A glutamate on one strand of the target, ribosomal protein L19 from Ulvophyceae, stood out at this site: three side chains of the starting antibody Fv, drawn from both domains, converged on it. Every structure and shift in binding described here was computed, not measured.

Target sequence: MKLSQLVKSIESDFLKKDLPAFNVGNLVNVNVLIQESNKKRLQSYQGTITSQHKAGLNSTITVRRVSKGVGVDRIFPIHSPDIQSIEVVPSKK

Starting Fv: VH: EVQLVESGGGLVQPGGSLRLSCAASGFTISGYVMHWVRQATGKGLEWVSGIYRFDFTQYPDSVKGRFTISRENAKNSLYLQMNSLRAGDTAVYYCARNLGPALYPENGMAVWGQGTTVTVSS VL: DIQMTQSPSTLSASVGDRVTITCRASQSIEWKLAWYQQKPGKAPKLLIYKASSLHSGVPSRFSGSGSGTEFTLTISSLQPDDFATYYCKQHSGPPTFGQGTKVEIK

Co-folded model of the target and the binder:
Amino acid sequence: MKLSQLVKSIESDFLKKDLPAFNVGNLVNVNVLIQESNKKRLQSYQGTITSQHKAGLNSTITVRRVSKGVGVDRIFPIHSPDIQSIEVVPSKK
Amino acid sequence: EVQLVESGGGLVQPGGSLRLSCAASGFTISGYVMHWVRQATGKGLEWVSGIYRFDFTQYPDSVKGRFTISRENAKNSLYLQMNSLRAGDTAVYYCARNLGPALYPENGMAVWGQGTTVTVSS
Amino acid sequence: DIQMTQSPSTLSASVGDRVTITCRASQSIEWKLAWYQQKPGKAPKLLIYKASSLHSGVPSRFSGSGSGTEFTLTISSLQPDDFATYYCKQHSGPPTFGQGTKVEIK
Repeated sequence: MKLSQLVKSIESDFLKKDLPAFNVGNLVNVNVLIQESNKKRLQSYQGTITSQHKAGLNSTITVRRVSKGVGVDRIFPIHSPDIQSIEVVPSKK
Repeated sequence: EVQLVESGGGLVQPGGSLRLSCAASGFTISGYVMHWVRQATGKGLEWVSGIYRFDFTQYPDSVKGRFTISRENAKNSLYLQMNSLRAGDTAVYYCARNLGPALYPENGMAVWGQGTTVTVSS
Repeated sequence: DIQMTQSPSTLSASVGDRVTITCRASQSIEWKLAWYQQKPGKAPKLLIYKASSLHSGVPSRFSGSGSGTEFTLTISSLQPDDFATYYCKQHSGPPTFGQGTKVEIK
């Protein structure tokens, strides 16, 4: 079995199982596991999804946060072991 | 049909050990956040462990160091190893699953077993 | 730990009454709250998640509201099936439940 066939098999399982339940334009919390010197801790990054890149296990979302008038983009590889969860923030109305 | 069935409860002396099992059917256990929640007779619900994406685990201080959550994906089963048991650990223990998959869990506990009873008594 | 305090602890009501149960968090939990119903001898049942989203199959007479530190569960017209104990639970930190509110027949 070639390595490329194994990689494709793993990617196929992801595409069926782990398709995100969110879209560009959604406000999301990305919950990231942060390693501090003595403990792991969850840190939430809230922003609006501006793009998605489908690349199997390398799939990413770009989340834009506006802080004090400055827009900052952060790219999250959604299958990274550092990403614990992504939650769509409820709309107020 | 999605189901959770707990087993392994029983009578145990203080300081003893017990391992609870939770068999999952209708879904793949590794794709979801799983929890153990207990309830003493006439009392409220108490969360006692969770297992998250990539087997990250959490515990409240009341059981930390004594209880260990784990899962065996080949058997589609969740476990709670309980050591150094105390009278205050006497309860019905429920296995529970979050509503959504682990990546977007929708953190309501939507699927529950019927519970297994642990009695810690001299 | 984030403490969740429910009020009242016990509530007597008649069929058809509007019932309101309050849950307070010791610190802001944003929207990260769920409500559960439990009948004697049964496992809990999810009613509401994300503070206000109705779980599939739950009757529309149930609703949730609130954010930050104060949340309410409302039953608009109490039915015989609704006599039970209700719990809130937060997931802003490691999960914690409120102590419960028992809704009894008046």

Numbering runs sequentially along each chain. Binder residues carry VH or VL; all others are the target's.

## Step 1: VH L103V

VH Leu103, in CDR-H3, lay against Ile86 and shared a main-chain hydrogen bond with it. For the valine variant, predicted binding was weaker than that of the starting design, our first baseline. Both contacts survived, so they don't explain the loss, though the shorter side chain may have filled the space less well.

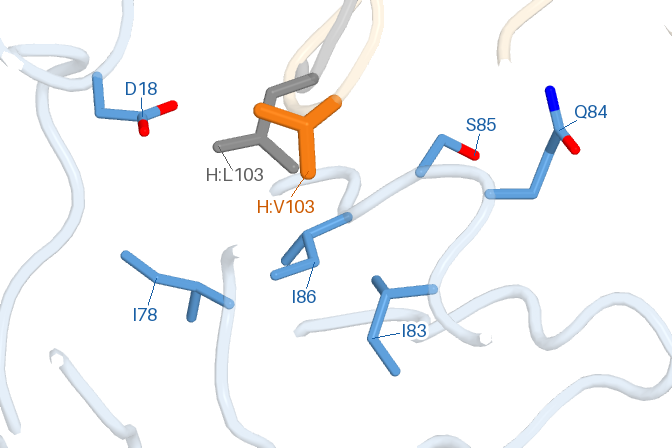
VH L103V near target Ile78, Ile83 and Ile86, with the old side chain gray, the new one orange and target residues blue. Only one of the repeated predictions is pictured each time, with dashes for its possible hydrogen bonds; the text goes by what most predictions agree on, which may be fewer bonds.

## Step 2: VH A102S

VH Ala102 only grazed Gln84 and Ser85. With serine installed, the model gave a roughly equivalent binder, and the baseline stood. Serine was just as peripheral, its hydroxyl apparently finding no partner.

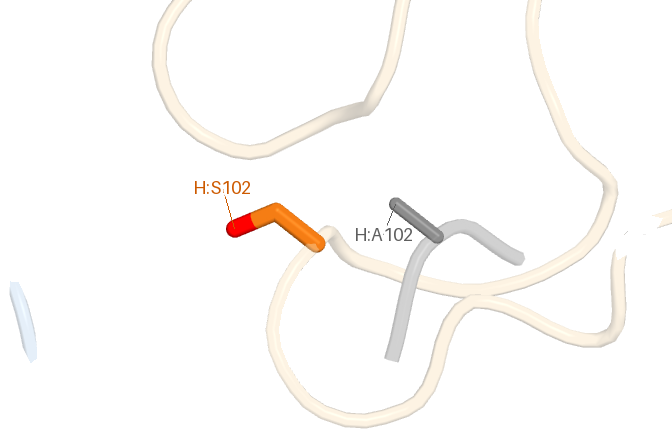
VH A102S, with no target residue close enough to draw.

## Step 3: VL H91N

VL His91, in CDR-L3, hydrogen-bonded to that glutamate, Glu87. The sequence containing asparagine was predicted to bind more loosely. Probably too short to reach, it made no lasting contact. VL Lys32 gained a salt bridge to Glu87, but VL Trp31 came off that residue and VL Lys50 lost Val88 and Pro90.

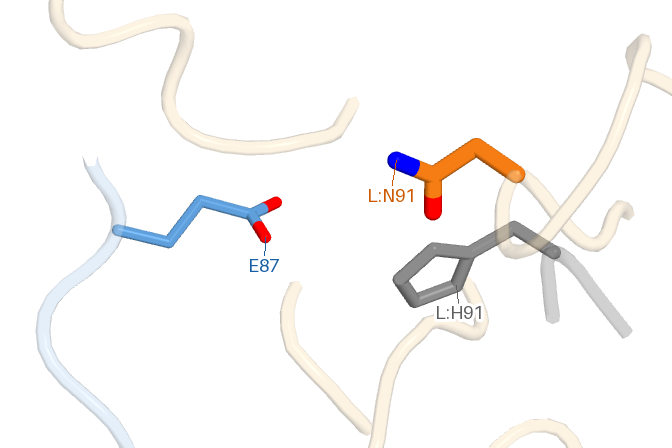
VL H91N beside target Glu87.

## Step 4: VL W31R

VL Trp31, in CDR-L1, lay across Glu87, Val89 and Pro90. Arginine here weakened computed affinity severely, and the complex could not be placed reliably. A positive charge near Glu87 was presumably no substitute for a broad ring over valine and proline.

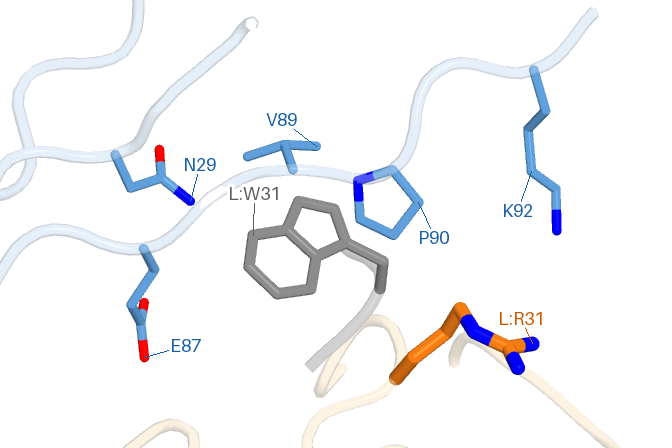
VL W31R with target Asn29, Glu87, Val89 and Pro90.

## Step 5: VH R53H

VH Arg53, in CDR-H2, hydrogen-bonded to the backbone of Ile78 and Ile83, and held Gln84 through packing and a main-chain bond. In silico, histidine lowered affinity. It kept Gln84 but lost both isoleucine bonds, probably for lack of reach, while VH Leu103 picked up Ser85.

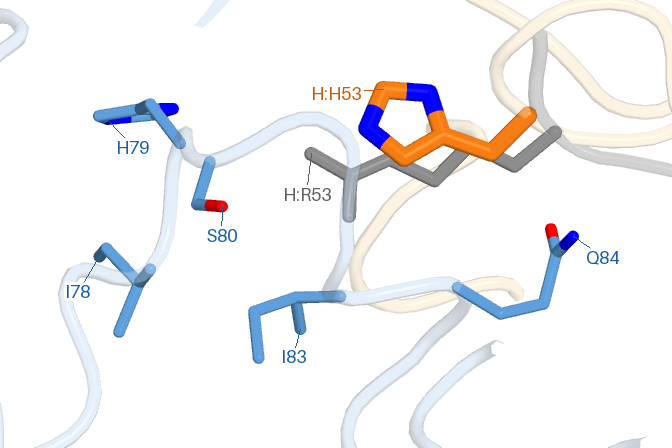
VH R53H with target Ile78, Ile83 and Gln84.

## Step 6: VH R53K

The same arginine, bridging Ile78 and Ile83, next became lysine. Introducing it decreased predicted affinity. Lysine retained Ile83 and Gln84 but missed Ile78. Since the charge was conserved, the likely difference was arginine's forked guanidinium, which can span two carbonyls.

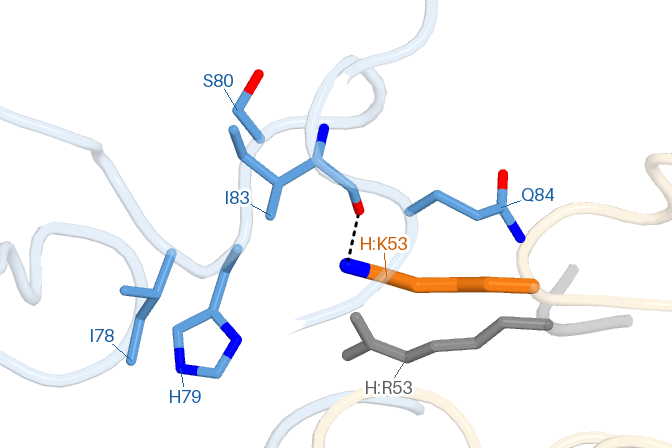
VH R53K with target Ile78, Ile83 and Gln84.

## Step 7: VH R53L/F54N/L103N/P105K

This step replaced VH Arg53 with its backbone bonds, VH Phe54 on Ser80 and Pro81, VH Leu103 on Ile86, and VH Pro105 on Ser85. For this variant, expected binding fell far below the baseline's. No trustworthy pose emerged. Losing hydrogen-bond donors and nonpolar surface together was plausibly costly, but no single change can be blamed.

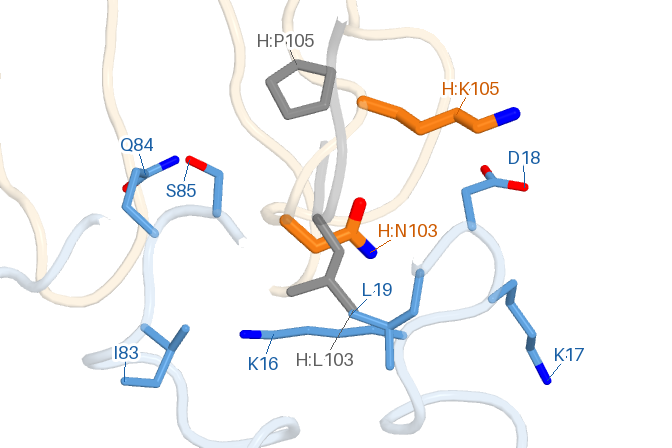
VH L103N/P105K with target Asp18, Leu19, Gln84 and Ser85.

## Step 8: VL W31K

Lysine replaced the VL Trp31 ring covering Glu87, Val89 and Pro90. With it installed, the Fv was modelled as a far inferior binder. Its position on the target was uncertain, but the echo of arginine suggested that flexible cations suit this patch poorly.

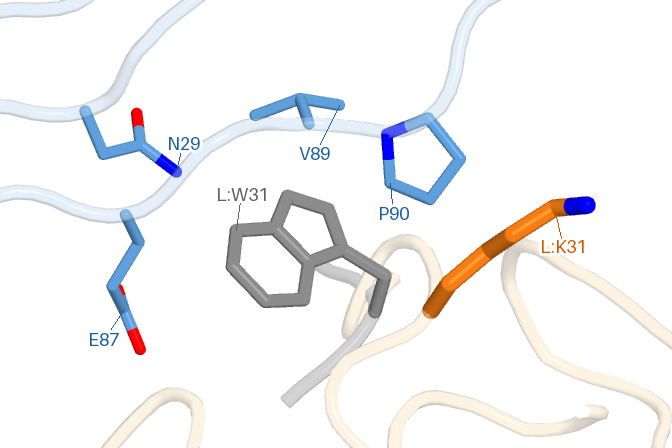
VL W31K with target Asn29, Glu87, Val89 and Pro90.

## Step 9: VH N98I

VH Asn98, at the base of CDR-H3, had no persistent contact with the target. The sequence containing isoleucine was predicted to bind more tightly and became the baseline. Isoleucine had none either, so direct contacts offer no explanation; an effect on loop shape is one possibility.

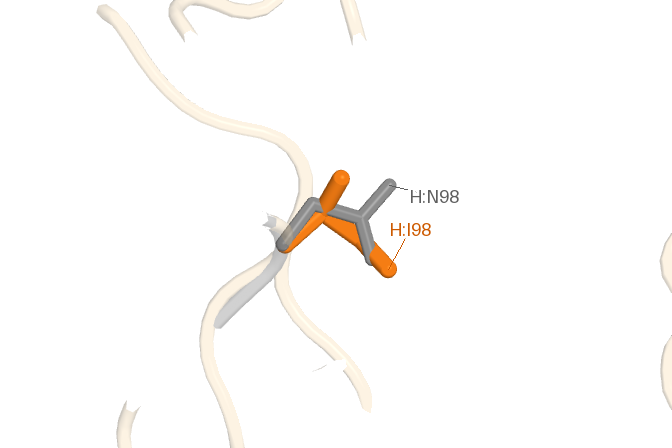
VH N98I, with the old binder laid onto the new pose and no target residue close enough to draw.

## Step 10: VH Y104S

In the new baseline, VH Tyr104 rested against Asp18, Phe22 and Ile86. Serine improved computed affinity and was carried forward. It hydrogen-bonded to the Ala21 backbone and nestled against Ala21 and Phe22, while VH Leu103 also reached Phe22. A small side chain probably let CDR-H3 settle closer to this target loop.

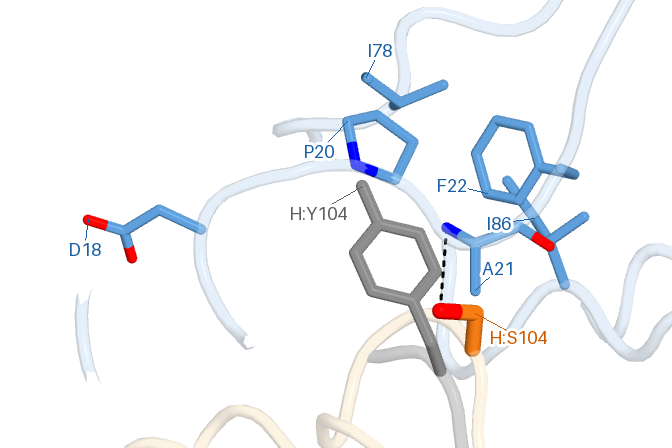
VH Y104S with target Asp18, Ala21, Phe22 and Ile86.

## Step 11: VH R53L/S104T and VL W31Y/H91W

Beforehand, VH Arg53 bonded to Ile78 and Ile83, VH Ser104 to Ala21, and VL His91 to Glu87, which VL Trp31 also covered. In silico, the combination lowered affinity sharply.

VH Leu53 held only Gln84, and VH Thr104 touched Pro20 and Phe22 without the Ala21 bond. Both new VL rings hydrogen-bonded to Glu87, and VL Tyr31 to Asn29 as well. The lost VH bonds may have outweighed these gains, though the changes were not separated here.

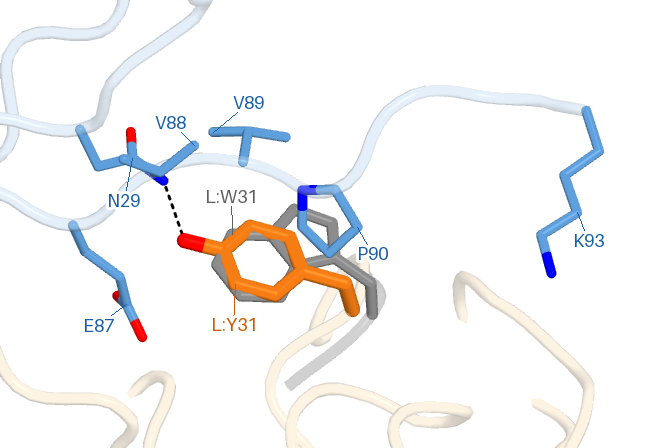
VL W31Y with target Asn29, Glu87, Val89 and Pro90.

## Step 12: VH G31I/R53G/F54W/L103F

VH Gly31 skimmed Lys17, VH Arg53 bridged its two carbonyls, VH Phe54 covered Ser80 and Pro81, and VH Leu103 sat among Phe22, Ile78 and Ile86. Introducing the four changes greatly decreased predicted affinity. With no dependable pose, the missing arginine and crowding by larger rings were only suspects.

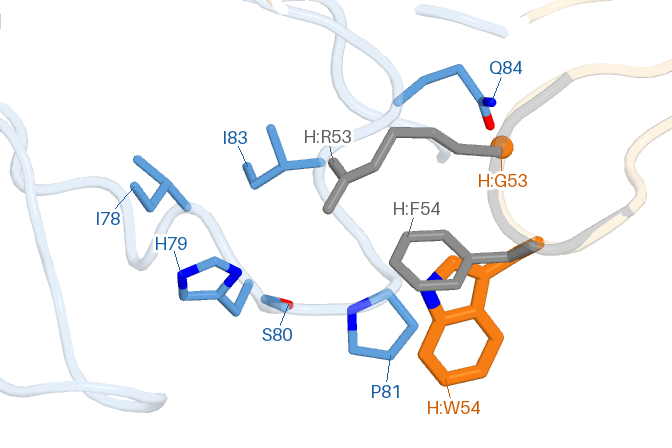
VH R53G/F54W laid onto the earlier design's pose, with target Ile78, Ser80, Pro81 and Ile83.

## Step 13: VH F56W

VH Phe56, in CDR-H2, leaned on Leu33 and Gln84. For the tryptophan variant, expected binding was stronger, and it became the baseline. The indole kept both contacts and extended to Leu42, probably burying more nonpolar strand surface. Elsewhere, VH Thr28 met Lys17, VH Phe54 met Phe14, and VH Pro101 met Leu19.

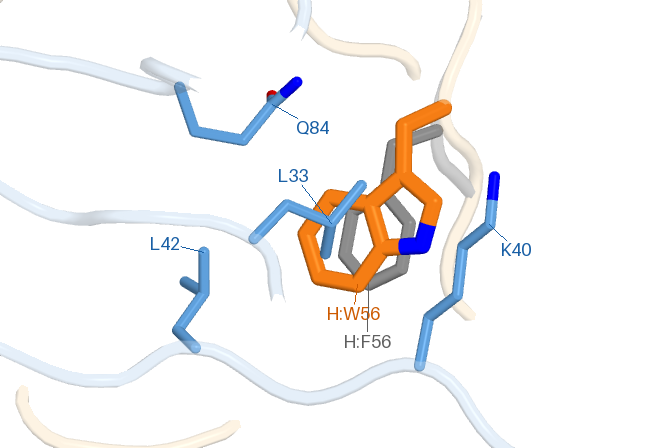
VH F56W with target Leu33, Lys40, Leu42 and Gln84.

## Step 14: VL W31Y

VL Trp31, still over Glu87, Val89 and Pro90, now became tyrosine on its own. With that installed, the prediction was for a roughly equivalent binder, so the baseline kept tryptophan. Tyrosine preserved the packing and added hydrogen bonds to Asn29 and Glu87, and VL Glu30 bonded to Gln46. However, the three outlying VH contacts from the previous step disappeared, perhaps cancelling the benefit.

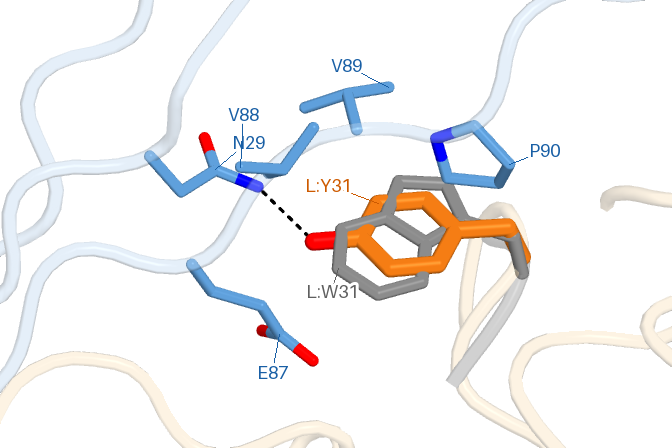
VL W31Y with target Asn29, Glu87, Val89 and Pro90.

## Step 15: VL H91Y

Tyrosine replaced VL His91, the hydrogen-bond partner of Glu87. This sequence bound more loosely in the model. Like asparagine, tyrosine found no stable contact, suggesting that the position needs a donor placed accurately at the carboxylate.

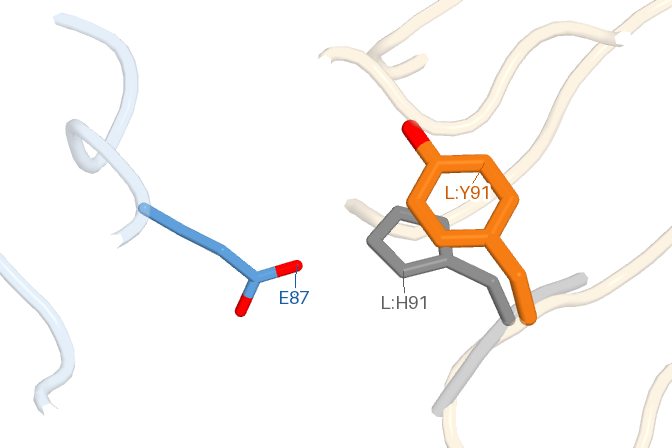
VL H91Y beside target Glu87.

## Step 16: VH S30E/P101A and VL W31Y/P94L

VH Ser30, in CDR-H1, brushed Lys17, and VH Pro101 lay against Leu19. VL Trp31 covered its usual patch, while VL Pro94 had no consistent partner. Together, the changes improved predicted affinity, and all four entered the baseline.

VH Glu30 formed a salt bridge with Lys17. VH Ala101 largely let go of Leu19, whose backbone now bonded to VH Ser104. VL Tyr31 again bonded to Asn29 and Glu87, and VL Leu94 stayed unengaged. Tyrosine alone had been neutral, so the salt bridge is an attractive explanation, but it was never isolated.

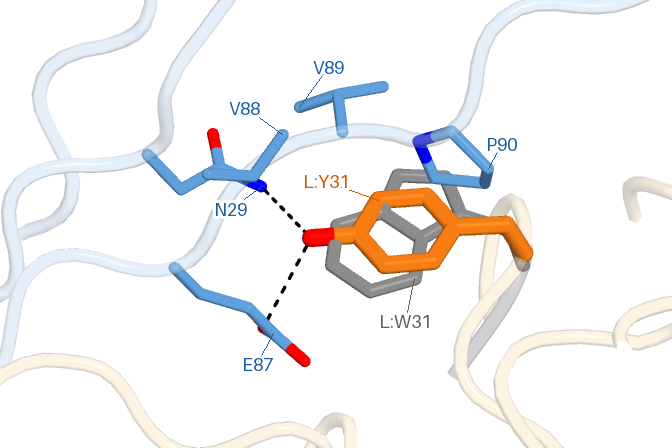
VL W31Y near target Asn29, Glu87, Val89 and Pro90.

## Step 17: VH S104F

VH Ser104 now bonded to the backbone of both Leu19 and Ala21. In silico, phenylalanine lowered affinity drastically. The ring touched Asp18, Leu19, Pro20, Phe22 and Ile86 but could make neither bond. VH Glu30 lost its packing on Lys17, and VH Arg53 lost an Asp18 salt bridge and a Ser80 backbone bond. As with the original tyrosine, bulk probably held the loop away.

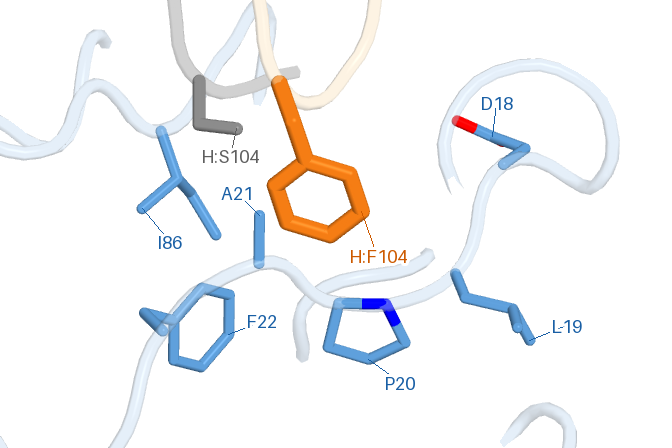
VH S104F with target Asp18 through Phe22, and Ile86.

## Step 18: VL Y31L

VL Tyr31 bonded to Asn29 and Glu87 while covering Glu87, Val89 and Pro90. Introducing leucine decreased computed affinity by a wide margin. Only the Pro90 contact remained, and VL Lys50 and VL His91 lost contacts with Glu87, although VH Pro105 gained one. A flat ring seemed to support this whole corner.

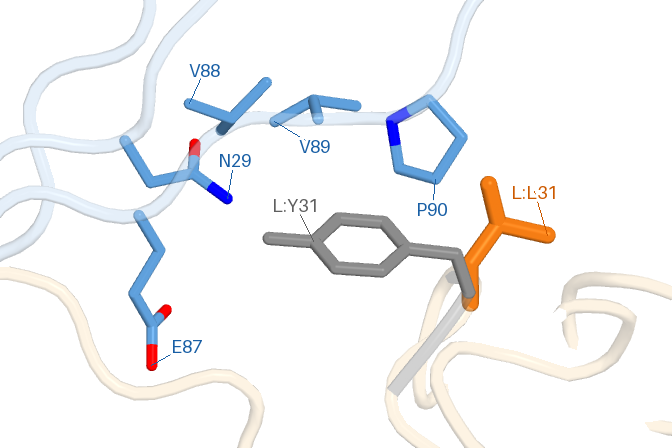
VL Y31L with target Asn29, Glu87, Val89 and Pro90.

## The final design and what the target wants

The best design came from step 16, carrying VH S30E/F56W/N98I/P101A/Y104S and VL W31Y/P94L. It was predicted to bind far better than the start, with a confidently modelled interface.

Final Fv: VH: EVQLVESGGGLVQPGGSLRLSCAASGFTIEGYVMHWVRQATGKGLEWVSGIYRFDWTQYPDSVKGRFTISRENAKNSLYLQMNSLRAGDTAVYYCARILGAALSPENGMAVWGQGTTVTVSS VL: DIQMTQSPSTLSASVGDRVTITCRASQSIEYKLAWYQQKPGKAPKLLIYKASSLHSGVPSRFSGSGSGTEFTLTISSLQPDDFATYYCKQHSGLPTFGQGTKVEIK

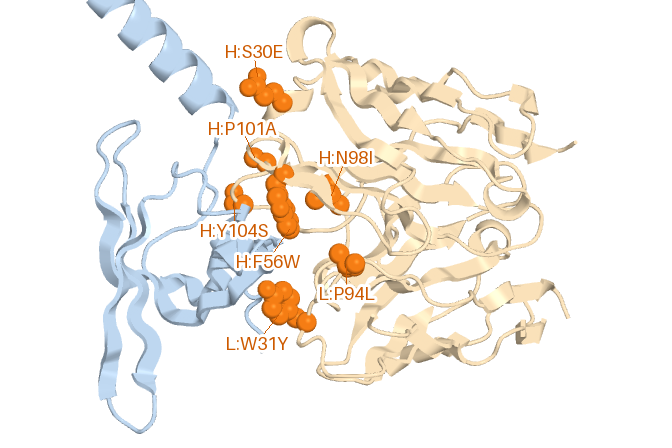
The final complex, with the target pale blue, the binder pale orange and side chains that differ from the start as orange spheres.

The predictions favored a binder that engages the target's exposed backbone: arginine at VH 53 for Ile78, Ser80 and Ile83, leucine at VH 103 paired with Ile86, and a small serine at VH 104 for Leu19 and Ala21. Around Glu87, they favored histidine at VL 91 and tyrosine or tryptophan at VL 31. Tryptophan at VH 56 suited Leu33 and Leu42, and isoleucine at VH 98 helped without evident contact. Glutamate at VH 30, facing Lys17, had support only within a combination.

They argued against cationic or aliphatic residues at VL 31, aromatic bulk at VH 104, valine at VH 103, asparagine or tyrosine at VL 91, and replacing VH Arg53, even with lysine.